# Mutating a nanobody against a DjlA domain-containing protein

The target is a co-chaperone DjlA N-terminal domain-containing protein from Pirellulaceae.

Target sequence: MNYLDELRGIVLADRKITPSEVTLIERYLVADKTLDLDDVKFLVELMKAADEVCPEFDAILFPCVRSVILEDGQVTTDECLVLMELLCSGDEIRQSERNLIDSIFQQIKSPSPEFVRLYNAVFGAACSVN

Starting nanobody, numbered sequentially along the chain: QVQLQESGGGLVQAGGSLRLSCATSTHTDSIYTVAWFRQAPGKEREFVAVLRFDDGSTDYANSVKNRFTISRDNAKNTVYLQMNSLKPEDTAVYYCAALAYSPGGGSGGFSLNWGQGTQVTVSS

Computed backbone of the complex, before any changes:
């Protein structure tokens, strides 16, 4: 069982992401040679498994998402799917998640139709100020 | 891109102490977390200690807990690993690694950076 499987087991046991568990996640991310979409998928998986998530998790999640999504200046179909899973992980889209999507959109010069649809779903269609 | 430089390694007798330094090329306010790893010849790299800069939270490998302390000095842009009660099994090349914010138009993405390592040898 690898370190990722151990982290999954810890979160699934109590359905929480605590500050101590965030420190364990930080150990994994620093040890990884590159931050990639698999890292983002793992973080989203943990968030979906948890009923309670500490604020420290967002401090890791959002920069990791930004780094991976913006690496080549475009949002791929696979990346869009991961962003949709992130946004649907709770009952409502949080303001911090809206801020993340807006910041990504502002930095993409020619967003894909999929990402434009995601953006409009988050902020409403014709009323976007961006 | 943050550059990391380890120093302070050397030869020490068992039971002795050594302090490793990890100098960063940028102000530590742009650093999110720093970790120390070590690798002995023919073995896989292993985690030693981690420090989150936001709240000062730390964690340690069980093999070094209560003997090693990770800390920082923001005025010197340096993270330290104080190693006490050293044992021959602590012999390894020690690396620091950091997750740092990429400075770019307010994006706040991460970069992952590793130092080149410093040798610690503990003789019996």
């Amino acid at each position: 069982m690898n370190y990722l499987d151990e982290l999954r087991g810890i979160v699934l046991a109590d359905r929480k992401i605590t500050p101590s568990e965030v420190t364990l996640i930080e150990r994994y991310l620093v040890a990884d040679k590159t931050l990639d979409l698999d890292d983002v998928k793992f973080l989203v998986e943990l968030m979906k498994a948890a009923d309670e998530v500490c604020p420290e998790f967002d401090a890791i999640l959002f920069p990791c998402v930004r780094s991976v999504i913006l690496e080549d200046g475009q949002v791929t179909t696979d990346e869009c799917l991961v962003l949709m899973e992130l946004l649907c992980s709770g009952d409502e889209i949080r303001q911090s998640e809206r801020n993340l999507i807006d910041s990504i959109f502002q930095q993409i010069k020619s967003p894909s139709p999929e990402f434009v649809r995601l953006y409009n779903a988050v902020f409403g269609a014709a009323c976007s100020v961006n | 891109q943050v550059q990391l430089q380890e120093s302070g390694g050397g030869l020490v007798q068992a039971g002795g102490s050594l302090r490793l330094s990890c100098a960063t090329s940028t102000h530590t306010d742009s650093i999110y977390t720093v970790a120390w790893f070590r690798q002995a010849p023919g073995k896989e790299r292993e985690f030693v200690a981690v420090l989150r800069f936001d709240d000062g939270s730390t964690d340690y490998a069980n093999s070094v807990k209560n003997r090693f302390t990770i800390s920082r000095d923001n005025a010197k842009n340096t993270v330290y690993l104080q190693m006490n009660s050293l044992k021959p099994e602590d012999t390894a090349v020690y690396y620091c690694a950091a997750l740092a914010y990429s400075p770019g138009g307010g994006s706040g993405g991460f970069s992952l950076n590793w130092g080149q390592g410093t040798q610690v040898t503990v003789s019996s």

All structures and binding outcomes here are computational estimates, and none has been measured.

## 1. G108M and G109P

Mutating two CDR3 glycines, G108M and G109P, gives a much poorer predicted binder than the starting design. The glycines only graze the target near P63 and R66, and the variant cannot be placed reliably. The loop may need glycine's backbone freedom, but the two effects are not separated.

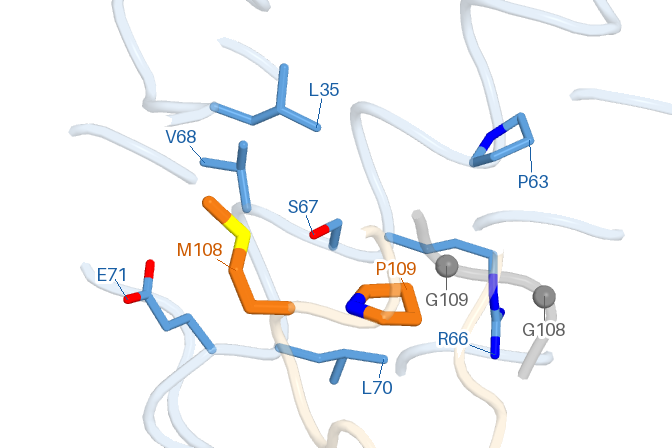
G108M and G109P overlaid on the earlier pose near target P63, R66 and S67, with old side chains gray, new ones orange and target residues blue. Here and below, any dashes link polar atoms that lie close in one sampled model; a bond that most other predictions lack is treated as absent in the text.

## 2. R52I

R52I, in CDR2, is strongly disfavored by the calculation. The arginine forms a salt bridge with target E26 and hydrogen bonds to target T23 and the P19 backbone. Isoleucine's short, nonpolar side chain can supply none of these, which may explain why no dependable pose emerges.

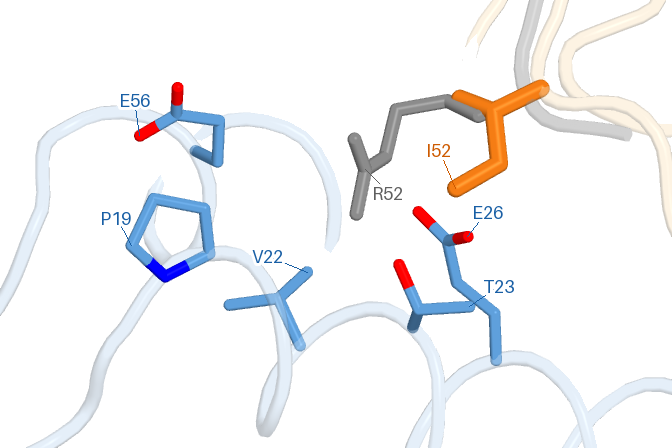
R52I overlaid on the earlier pose beside target P19, T23 and E26.

## 3. R52Q

A polar replacement at the same position, R52Q, is far inferior by the score. Again the complex is too uncertain to assign contacts. Glutamine can donate hydrogen bonds, but it may be too short to reach arginine's partners.

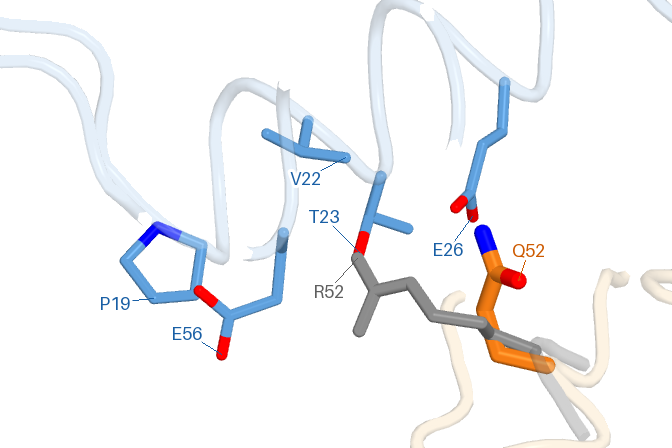
R52Q overlaid on the earlier pose near target P19, T23 and E26.

## 4. L99V and F110L

The CDR3 pair L99V and F110L is predicted to be very damaging. Binder L99 rests against target V30, and F110 against target L35, I60, P63 and C64. With both made smaller, no convincing pose is found. Lost hydrophobic packing is a plausible cause, though neither mutation can be blamed individually.

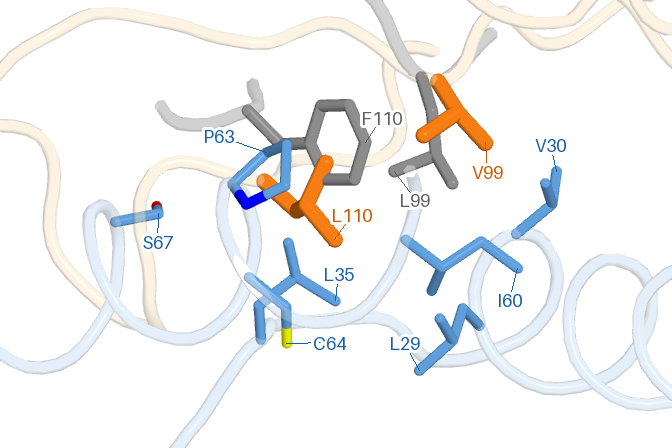
L99V and F110L overlaid on the earlier pose around target V30, L35, I60 and P63.

## 5. Y32R and D55R

Combining Y32R in CDR1 with D55R in CDR2 yields a better predicted binder, which becomes the running best. Binder Y32 hydrogen bonds to target E26 and touches target A59 and I60, whereas R32 makes a salt bridge with E26. At position 55, an acid uncomfortably close to target E56 gives way to another salt bridge. Binder T33 also gains a hydrogen bond to target E26. Both arginines appear to suit this acidic patch, but their separate contributions are unknown.

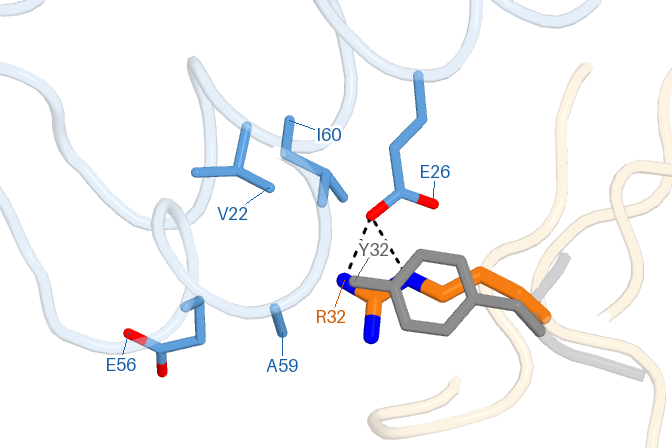
Y32R with target E26, E56, A59 and I60.

## 6. F110I

The calculation favors F110I in CDR3, and it joins the running best. Isoleucine retains contact with target P63 and C64, along with the backbone hydrogen bond to target S67, while giving up target L35 and I60. Binder R32 now reaches I60 and the E56 backbone on the target, although R52 loses its salt bridge. The benefit may come from the interface settling differently around the smaller residue.

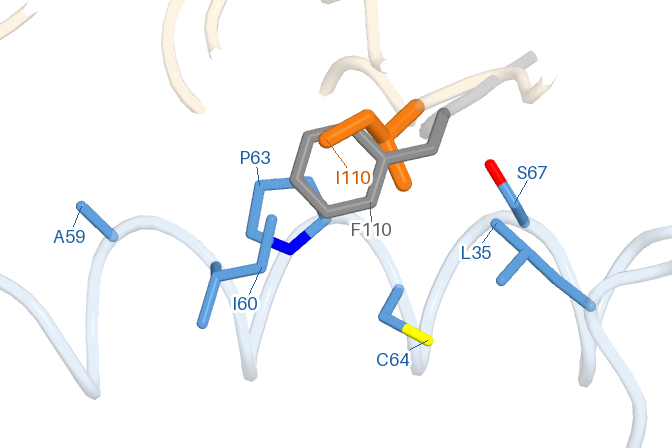
F110I among target L35, I60, P63, C64 and S67.

## 7. R52W

R52W in CDR2 is predicted to be tolerated, roughly matching the running best, which keeps arginine. Tryptophan gives up the hydrogen bond to target P19 but lies against target T23 and E26 and bonds to the T23 backbone. Binder W114 adds a hydrogen bond to the backbone of target D32. Size combined with a hydrogen bond donor may be what isoleucine and glutamine lack, although those were tested on the starting design.

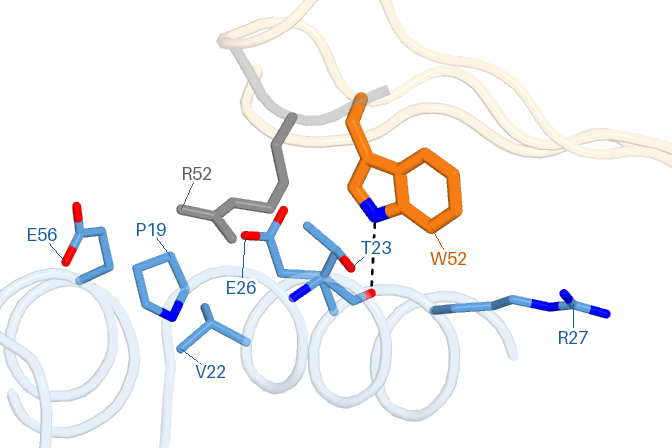
R52W beside target P19, T23 and E26.

## 8. L99R

With L99R in CDR3, the nanobody is a far poorer predicted binder. The leucine sits against target V30 and L35, and the variant has no trustworthy pose. Burying a long, charged side chain on this nonpolar patch is probably costly.

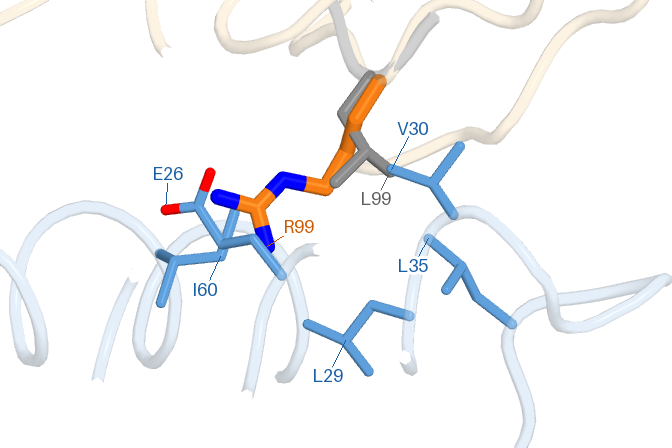
L99R overlaid on the earlier pose near target L29, V30 and L35.

## 9. V50L

V50L in CDR2 is superior by the score and is carried forward. Valine only skims target T23 and R27, while leucine settles against target E26 and R27. Binder R52 also recovers its salt bridge with E26. The extra carbon seems to fill a gap beside the aliphatic stems of these charged residues.

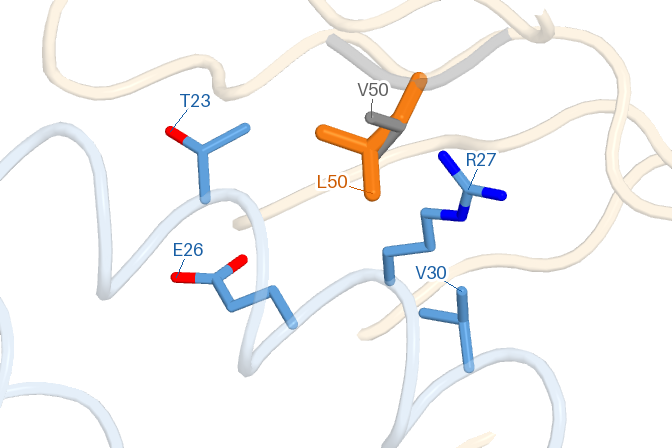
V50L with target T23, E26, R27 and V30.

## 10. R55F

The CDR2 mutation R55F is disfavored by the calculation. Arginine touches target P19 and pairs with target E56, whereas phenylalanine finds no consistent partner. Binder R32 and R52 also lose hydrogen bonds to the target backbone. This suggests that the positive charge contributes something beyond removing the original aspartate's repulsion.

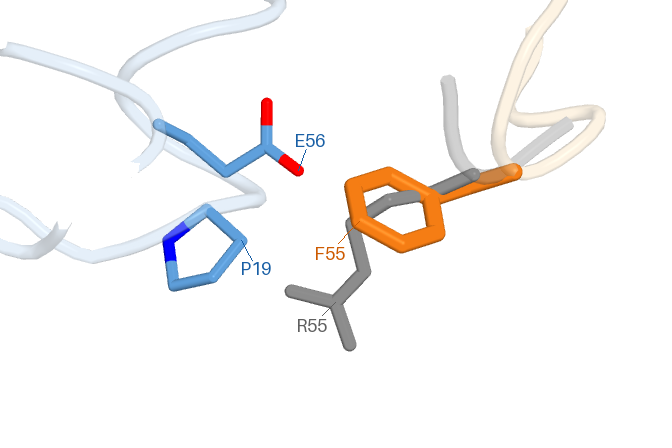
R55F near target P19 and E56.

## 11. R52F

R52F in CDR2 makes a much poorer predicted binder than the running best. The ring still meets target T23 and E26, but arginine's hydrogen bonds and salt bridge are gone, and a new bridge from binder R55 to E26 does not compensate. Unlike tryptophan, phenylalanine has no side-chain donor, so bulk alone appears insufficient.

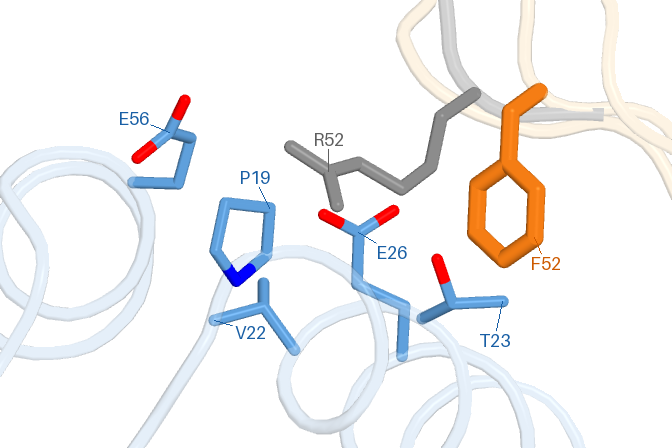
R52F among target P19, V22, T23 and E26.

## 12. L50E

Placing an acid in CDR2 with L50E is predicted to be severely damaging. Glutamate forms a salt bridge with target R27 but gives up leucine's packing against target E26 and R27, and binder T33 loses its hydrogen bond to E26. The new ion pair probably cannot repay the cost of burying a carboxylate near another acid.

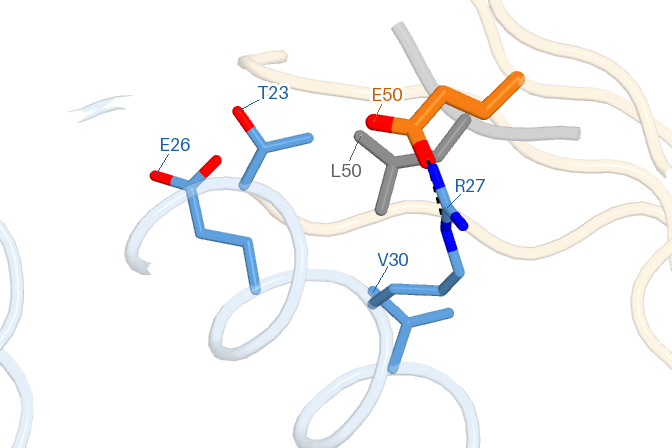
L50E beside target E26 and R27.

## 13. R32F

By the score, R32F in CDR1 is inferior to the running best. Phenylalanine preserves the packing against target E26 and I60 but loses the E26 salt bridge and the hydrogen bond to the target's E56 backbone. Those polar contacts likely account for arginine's advantage.

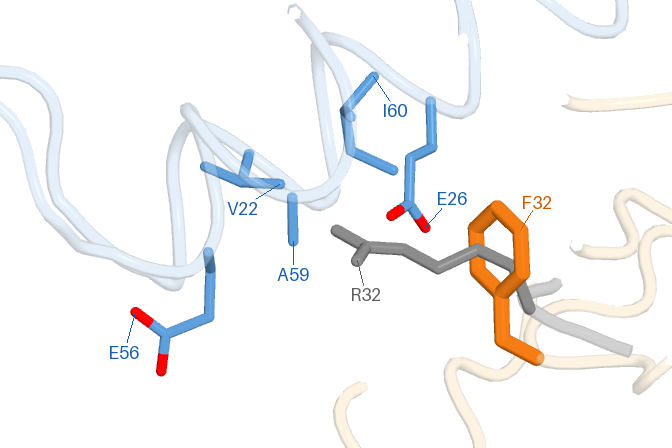
R32F with target E26, E56 and I60.

## 14. T33F

The calculation strongly disfavors T33F in CDR1. Threonine's hydrogen bond to target E26 is exchanged for ring contacts with target E26 and V30. Although some contacts appear elsewhere, binder R32 loses its packing against E26, and binder A35 its contact with V30. The ring may be crowding its neighbors away from the helix.

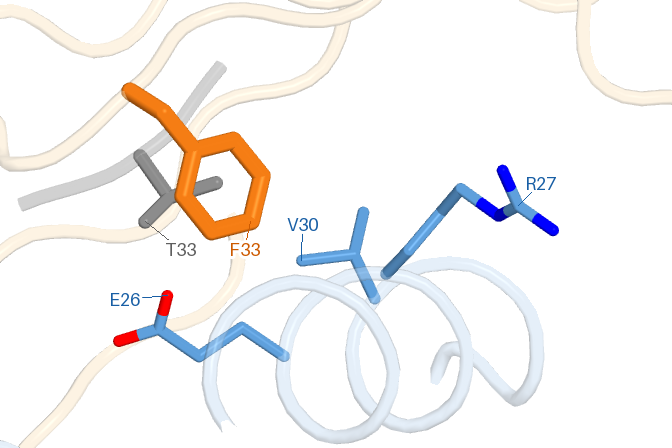
T33F near target E26, R27 and V30.

## 15. L112K

L112K in CDR3 is far inferior by the score. Leucine covers target V30 and L35, while lysine instead hydrogen bonds to the backbone of target L29 and D32. As at binder position 99, nonpolar coverage of this patch seems to be worth more than anything a charged side chain offers.

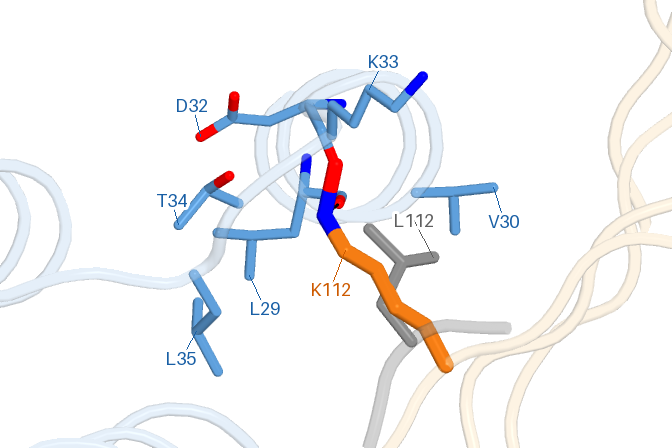
L112K among target L29, V30, D32 and L35.

## 16. G109P

On its own, G109P in CDR3 gives a much poorer predicted binder. Glycine hardly meets the target, whereas proline presses against target R66 and S67. However, the backbones of binder G106 and S107 lose hydrogen bonds to target R66 and Q107, respectively. Proline probably restricts the loop's shape, which would also fit the first variant.

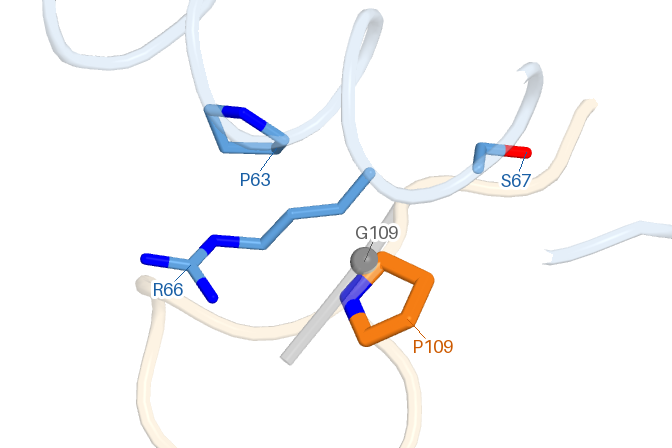
G109P beside target P63, R66 and S67.

## 17. D59F

D59F in CDR2 is predicted to be highly damaging. Aspartate's salt bridge with target R27 is replaced by ring packing against target L24 and R27, and binder R32, A35 and L50 also lose contacts. Added nonpolar surface apparently cannot replace the charge pairing here.

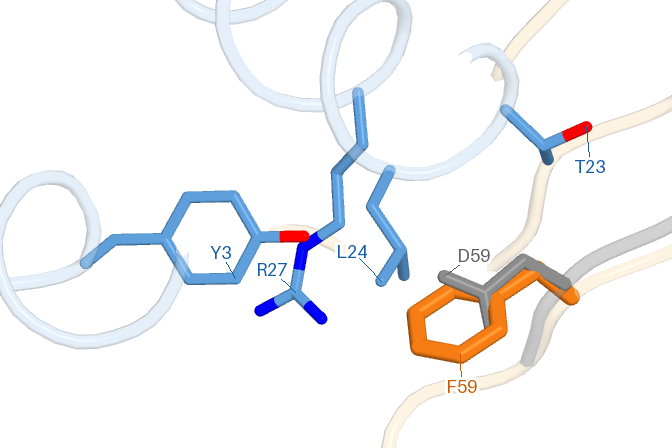
D59F near target T23, L24 and R27.

## The resulting design

The overall best is variant 9, carrying Y32R, V50L, D55R and F110I. It is a far better predicted binder than the starting nanobody, and its interface is modelled with confidence.

Final sequence: QVQLQESGGGLVQAGGSLRLSCATSTHTDSIRTVAWFRQAPGKEREFVALLRFDRGSTDYANSVKNRFTISRDNAKNTVYLQMNSLKPEDTAVYYCAALAYSPGGGSGGISLNWGQGTQVTVSS

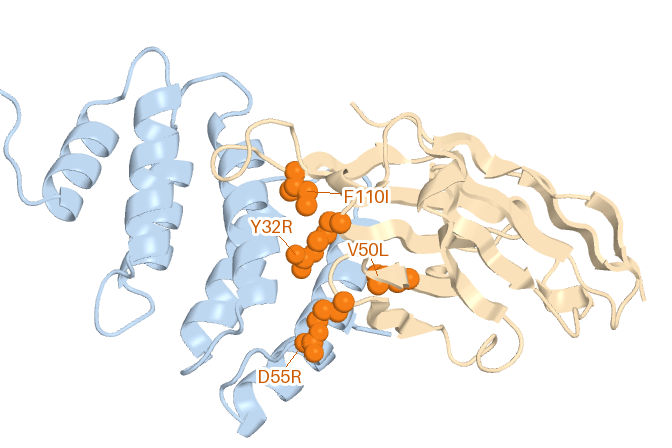
The whole final complex, with the target pale blue, the binder pale orange and side chains that differ from the start as orange spheres.

## What the predictions favor against this target

Around target E26 and E56, the predictions favor long, positively charged side chains, with arginine at binder positions 32, 52 and 55. Phenylalanine is disfavored at all three, while tryptophan, which is large and can donate a hydrogen bond, is tolerated at 52. Nearby, the preferences are a small hydrogen-bonding threonine at binder position 33, leucine at 50 against target E26 and R27, and aspartate at 59 to pair with R27.

The target's nonpolar surface is best matched by aliphatic residues: leucines at binder positions 99 and 112 over the target's V30 and L35 patch, and isoleucine at 110 against target P63 and C64. Binder framework residues F37, F47 and W114 add packing along target R27 to A31, though they are untested. Glycine at binder position 109 appears to let the CDR3 backbone reach target R66 and Q107.

The calculations argue against charges at binder positions 50, 99 and 112, short side chains at 52, phenylalanine at 33 or 59, and proline at 109. Several of these substitutions make a new contact and still fare much worse, so each gain needs weighing against what that residue and its neighbors give up.